Client: My target is a bacterial protein with the N-terminal domain of a PadR transcription regulator.

Target sequence: MEPIRSQVKRGSAEFAILSVLADQPLHGYEIAKRIERQTQGLLVFNLASLYPLLYRLEKRRWVKASWDTSPQGRRRRHYRLTAAGKKQLAPLRAEWRLFFRALNRLAEVARA

Starting minibinder, 78 residues: SEEEELRERREMFADGAEEAMEYAMDPDPEDAERGLENLEEFIEAMRQQDDPELQRLADRYARRRPRLRREVERRRRQ

Modelled complex:
């Protein structure tokens, strides 16, 4: 069984990926930059950590990868949310909102 | 199939490593440094896979690092 800490880290990174893809398709490094920007630097993910998650989301059919050509002529993957992936956003937002509210309560009690 | 899944995973890692190299060429020096760090992590991640093709791919990217660092330095001097 995977440790709970690792499951939370993976789940939060997957949620972050889905959230930034909701606006438009993105390439891998754009995903990382947009997560960092939208969280004001609080979430910074290494691409080596993100790419296995993108593969996992693709196998789950929540994300679809297609190939296009970069300005430098290189084939590169761009990722988009599928209809199935879009359906997951509202329940995931609600689930994470409740999870973080629970943690915030514990953190506030400890500061008392 | 199992063979197709291995090929897809290998292509995914290769794309990710190329994206890290592109990130290292970002005009912002802090982003470029982050790109170099990302490439190092990708090389290590590929080396740790139980897949000889990914381990060889990691070695190919490791050999490209000196040229990438030279390109980053050259662009900074402009």
């Amino acid at each position: 069984m995977e440790p709970i800490r690792s499951q939370v880290k993976r789940g939060s990174a997957e949620f972050a990926i889905l959230s930034v893809l909701a606006d438009q398709p993105l390439h891998g490094y754009e995903i990382a930059k947009r997560i960092e920007r939208q969280t004001q630097g609080l979430l910074v993910f290494n691409l080596a950590s993100l790419y296995p998650l993108l593969y996992r989301l693709e196998k789950r059919r929540w994300v679809k990868a297609s190939w296009d050509t970069s300005p430098q002529g290189r084939r590169r993957r761009h990722y988009r949310l599928t209809a199935a992936g879009k359906k997951q956003l509202a329940p995931l937002r609600a689930e994470w909102r409740l999870f973080f509210r629970a943690l915030n309560r514990l953190a506030e009690v400890a500061r008392a | 199939s199992e063979e197709e899944e291995l090929r897809e995973r290998r292509e995914m890692f290769a794309d990710g490593a190329e994206e890290a190299m592109e990130y290292a060429m970002d005009p912002d020096p802090e982003d470029a440094e982050r790109g170099l760090e990302n490439l190092e992590e990708f090389i290590e991640a590929m080396r740790q896979q139980d897949d000889p093709e990914l381990q060889r791919l990691a070695d190919r990217y490791a050999r490209r690092r000196p040229r990438l660092r030279r390109e980053v330095e050259r662009r900074r001097r402009q």

What is the site like?

Consultant: The target offers an aromatic and aliphatic patch, including Y29, L47, A48, Y51 and Y55, beside W67 and the basic R74, R76 and R77. The binder meets it mainly with its first two helices. All structures and outcomes here are computed, not measured. Each mutant is compared with the reference, the best design so far.

Client: What do the binder edits R9L, D15L and G16V do?

Consultant: This mutant scores below the reference. L15 still touches the target's Y51, W67 and R77, but loses aspartate's hydrogen bonds and its salt bridge to R74. V16 fits more closely against L47 and Y51, while position 9 stays out of contact. The lost polar bonds may outweigh the added packing.

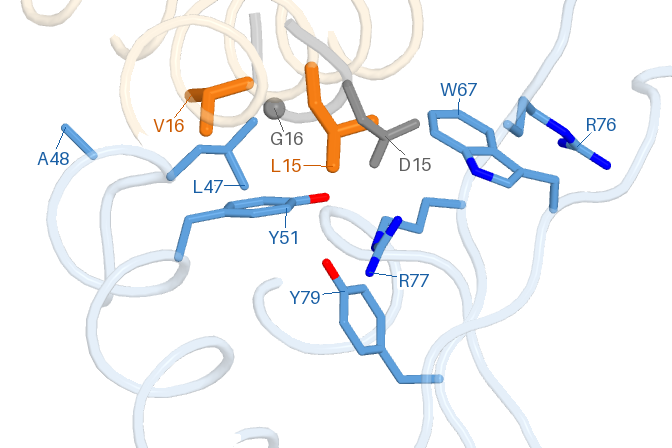
D15L and G16V near target Y51, W67 and R77, with old side chains gray, new ones orange and target residues blue. Dashes in these pictures mark polar contacts in a single prediction; the text follows the consensus of the predictions, so the two can differ.

Client: How about G16Y, Y23L and E41I?

Consultant: They underperform badly in silico, with no reliable placement of the binder. Binder G16 lies just off the target's L47 and Y51, where a tyrosine may not fit. The other edits alter contacts with target Y29, K33 and N46, so the cause is uncertain.

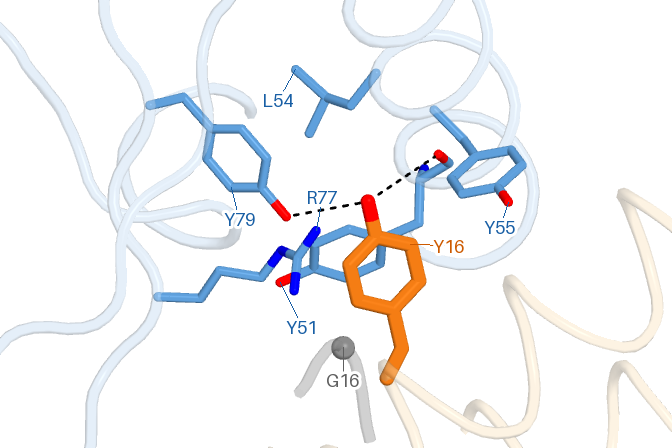
G16Y with target Y51, L54 and Y55.

Client: And R9K, D15E, E22M and E41P?

Consultant: That combination is far inferior by the score, and its binding mode is unresolved. Methionine cannot keep E22's salt bridges to target R74 and R76, and proline may disrupt the binder's second helix.

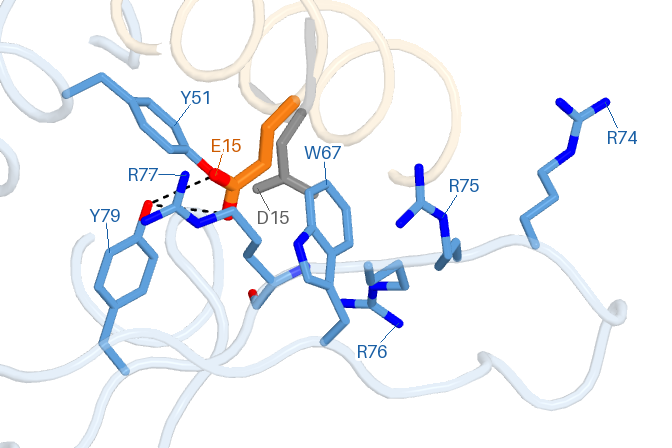
D15E with target Y51, W67, R74 and R77.

Client: What happens with G16I, E18A, E19R and Y23F?

Consultant: The mutant scores far below the reference, without a dependable complex. Binder E19 pairs with target R74 and R76 and accepts a hydrogen bond from the Y29 backbone. Arginine there would plausibly be repelled, though isoleucine at 16 could also crowd the interface.

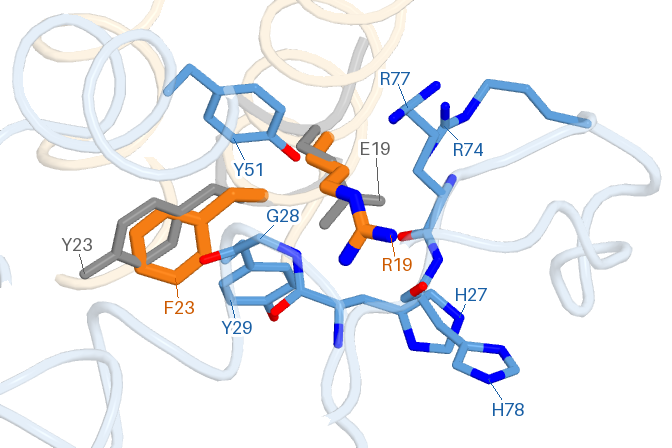
E19R and Y23F, overlaid on the reference pose, near target G28, Y29 and R74.

Client: What of R9N, E11L and D15E?

Consultant: They underperform the reference. E15 still touches target W67 and R77, but loses the hydrogen bonds and the R74 salt bridge, so keeping the charge does not preserve the geometry. L11 leaves W67, and N9 contacts nothing. Binder E8 gains a hydrogen bond to Y55, apparently too little to compensate.

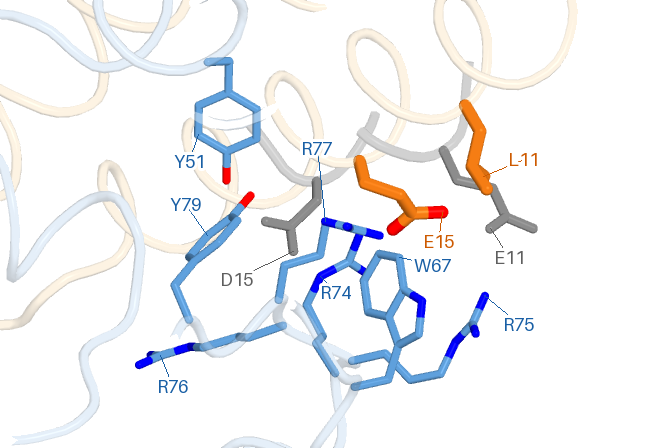
D15E and E11L near target Y51, W67 and R77.

Client: Suppose the edits are E22R, N38Y and E41R?

Consultant: The result is much inferior by the score, with no trustworthy docking. R22 would face target R74 and R76 with a like charge. Y38 also gives up asparagine's hydrogen bond to the L47 backbone, and R41 adds bulk by N46.

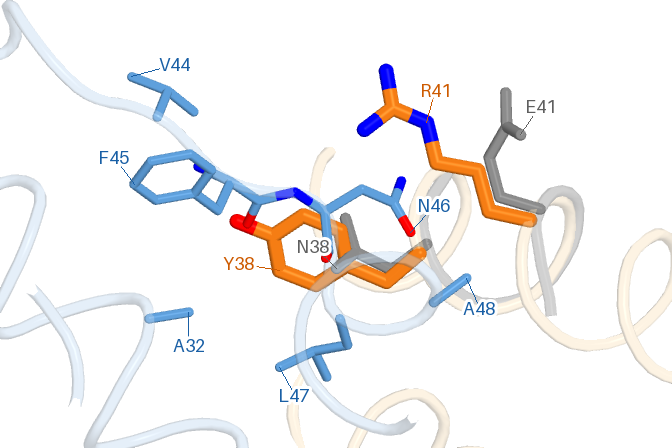
N38Y and E41R, overlaid on the reference pose, near target N46, L47 and A48.

Client: How do R9K, D15K, E19G and A45D fare?

Consultant: They score well below the reference, leaving the binder's position uncertain. Both acids at 15 and 19 disappear from beside the target's arginines, and one becomes a lysine, which probably spoils the charge match. Glycine may also loosen the helix.

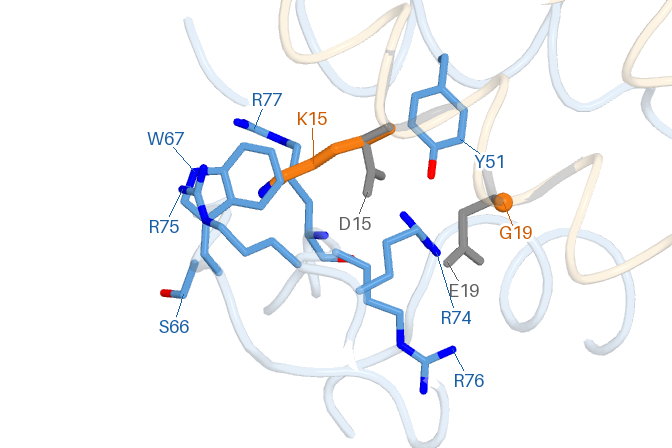
D15K and E19G, overlaid on the reference pose, near target Y51, R74, R76 and R77.

Client: What about D26Y with N38L?

Consultant: The pair underperforms by a wide margin, and no convincing complex emerges. Binder D26 normally bonds to target Y29 and K33, and N38 to the L47 backbone. Losing both polar attachments together may be too costly.

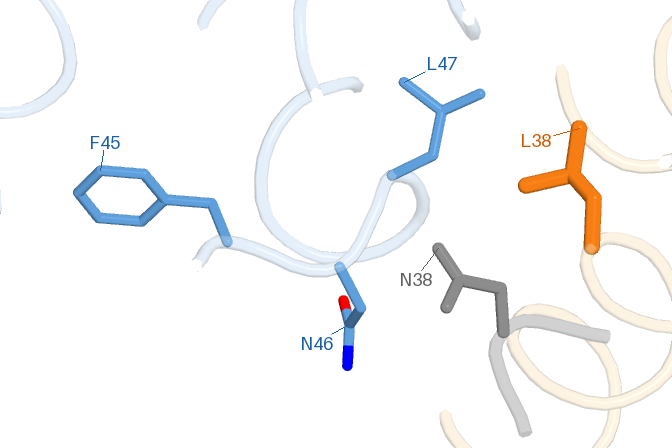
N38L with target F45, N46 and L47.

Client: And E18L, E22L, R34M and F42N?

Consultant: This mutant is greatly inferior by the score and finds no settled orientation. It removes the salt bridges from binder E22 to target R74 and R76, and from binder R34 to target E36. It also takes away the F42 ring that rests against L47, A48 and Y51. Any of these losses could matter.

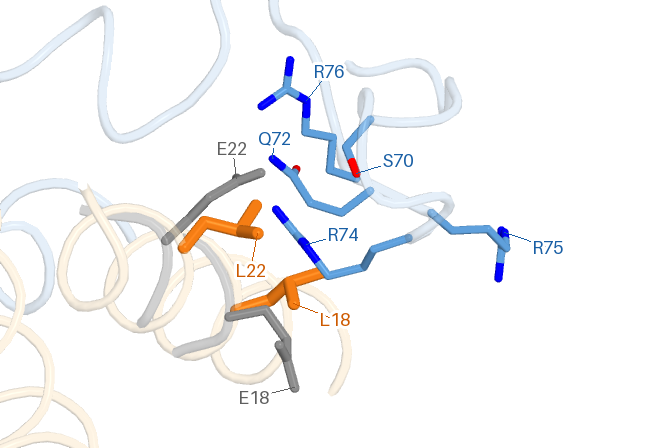
E22L and E18L, overlaid on the reference pose, near target S70, R74 and R76.

Client: What comes of E11Y and E19V?

Consultant: They score far below the reference, with an unreliable binding mode. Valine can neither accept the hydrogen bond from the target's Y29 backbone nor pair with its arginines. That seems the likelier cause, although Y11 also changes the residue next to W67.

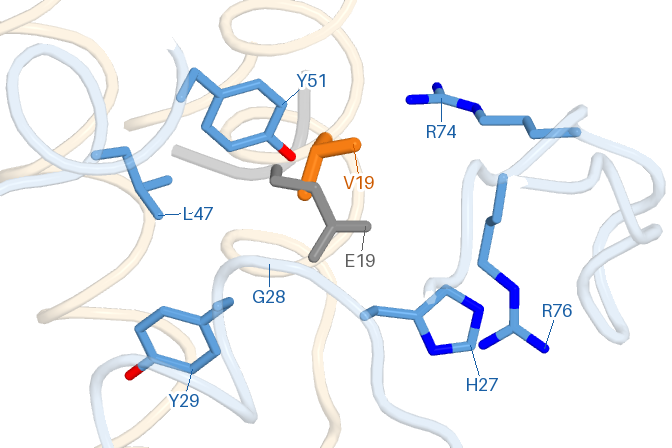
E19V with target G28, Y29, R74 and R76.

Client: How about E5P, E18K, E19K and E41K?

Consultant: The mutant underperforms severely in silico and cannot be placed with confidence. Lysines at 18 and 19 would bring positive charge toward target R74 and R76, while P5 removes a salt bridge to K59. Repulsion is a reasonable suspect.

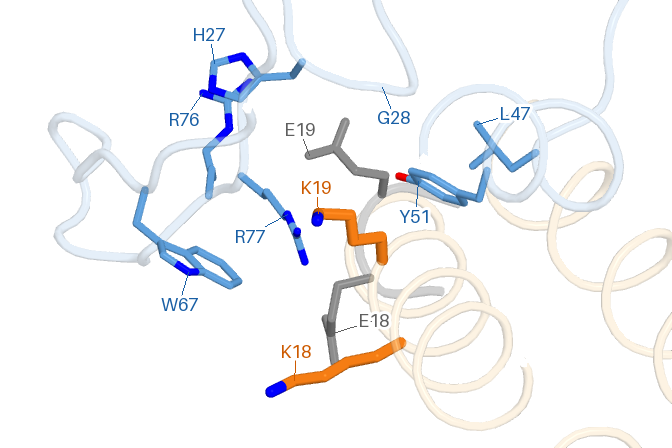
E19K and E18K near target Y51, R76 and R77.

Client: What do E18D and E41A do?

Consultant: They outperform the reference in silico, and both are carried forward. D18 withdraws from target R74, and A41 only grazes N46 and A48. Elsewhere, binder M12 reaches P52, E19 reaches L47, and D15 gains a salt bridge to R77 while losing its bonds to R74 and Y51. The shorter side chains may let the binder settle differently, but neither edit can be credited alone.

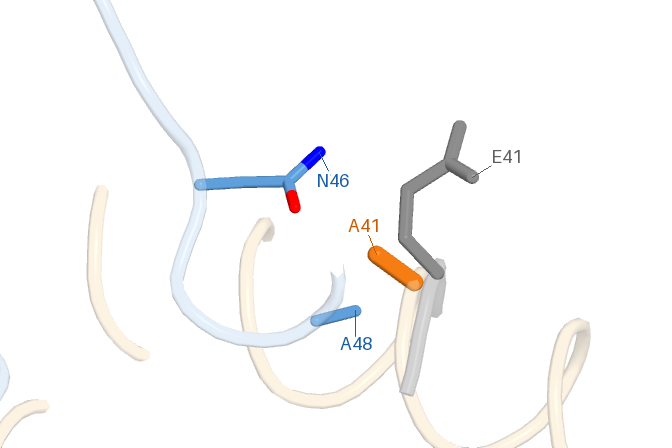
E41A with target N46 and A48.

Client: And R9V, E19D and Y23V?

Consultant: This mutant scores above the reference and replaces it. V9 lies against target Y55, where arginine makes no lasting contact. D19 keeps the hydrogen bonds that E19 makes by now, to Y51 and the G28 and Y29 backbone, and adds a salt bridge to R76. V23 lets go of K33 but stays on Y29. The extra nonpolar contact and the shorter acid may both help.

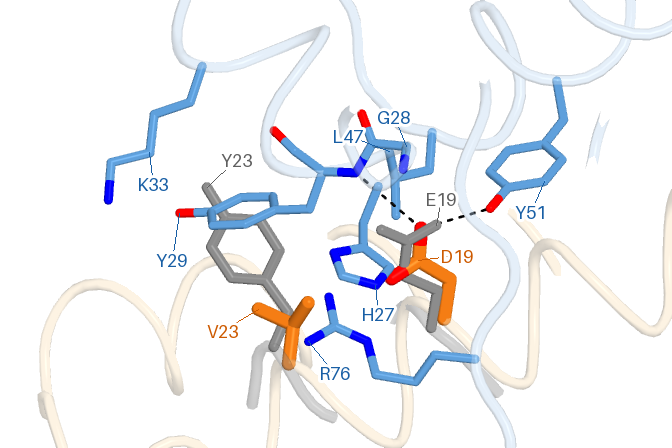
E19D and Y23V near target G28, Y29, Y51 and R76.

Client: What happens with E22D, M25Q and N38F?

Consultant: They score about level with the reference, so none is kept. D22 swaps contacts with target S70 and R76 for a salt bridge to R74, and Q25 leaves Q72 to hydrogen-bond with R74. F38 gains Y29 but loses the bond to the L47 backbone. These exchanges may roughly cancel.

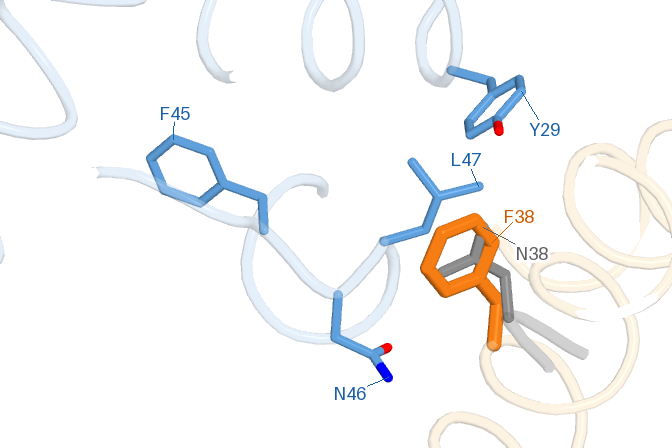
N38F with target Y29, N46 and L47.

Client: What about A14Q, D15A, N38F and A45R?

Consultant: The set is superior by the score and becomes the reference. Where A45 only brushes target A48, R45 lies along it and hydrogen-bonds to its backbone and to S49. F38 again spans Y29, N46 and L47. A15 keeps touching W67 and R77 without the salt bridge, so an acid is dispensable there in this setting, and Q14 makes no contact. R45 is a plausible source of the gain, but it is not isolated.

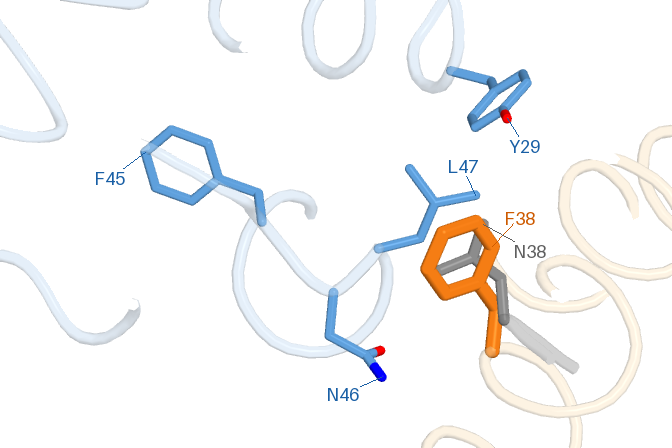
N38F among target Y29, F45, N46 and L47.

Client: And E8N with A41F?

Consultant: That mutant scores far below the reference, with no credible docked structure. Binder E8 touches target Y55 and forms a salt bridge to K59, which asparagine cannot make. Phenylalanine at 41 may also crowd N46 and A48.

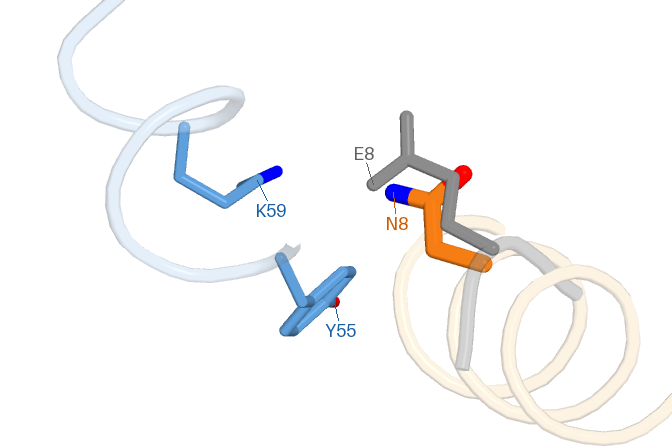
E8N with target Y55 and K59.

Client: Which design is best overall?

Consultant: The one carrying R9V, A14Q, D15A, E18D, E19D, Y23V, N38F, E41A and A45R. It far outperforms the starting design in silico and has a confidently predicted interface, though whether it really binds is unknown.

Final sequence: SEEEELREVREMFQAGADDAMEVAMDPDPEDAERGLEFLEAFIERMRQQDDPELQRLADRYARRRPRLRREVERRRRQ

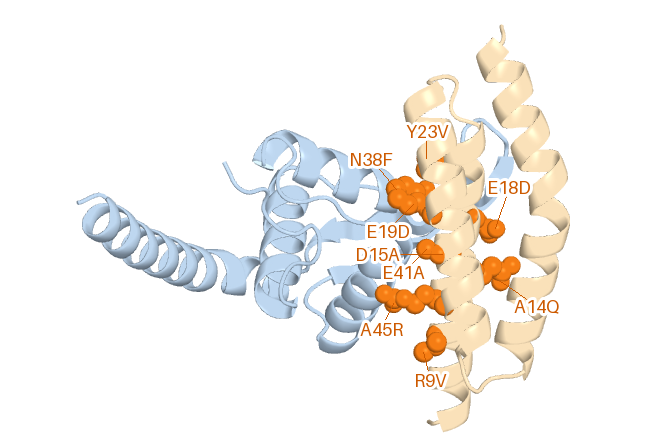
The final complex, with the target pale blue, the binder pale orange and side chains that differ from the start as orange spheres.

Client: So what does this target want from a binder?

Consultant: The predictions favor a nonpolar center with well-placed polar groups around it. Binder V9 and M12 cover target Y55, with M12 also reaching Y51 and P52. F42 sits on L47, A48 and Y51, while F38 and V23 meet Y29.

Position 19 favors an acid, aspartate in the best design, bonding to Y51 and the Y29 backbone. Acids at binder 8, 22 and 31 pair with target K59, R74 and K33. Arginines suit binder 34, opposite E36, and 45, beside A48 and S49. Alanine serves at 15 and 41.

The predictions argue against positive charge at 15, 18, 19 or 22, near the target's arginines, and against dropping the acid at 19 or 22. They also disfavor enlarging G16 or putting bulky residues or proline at 41. Every mutant carries several edits, so these preferences are inferences from combinations.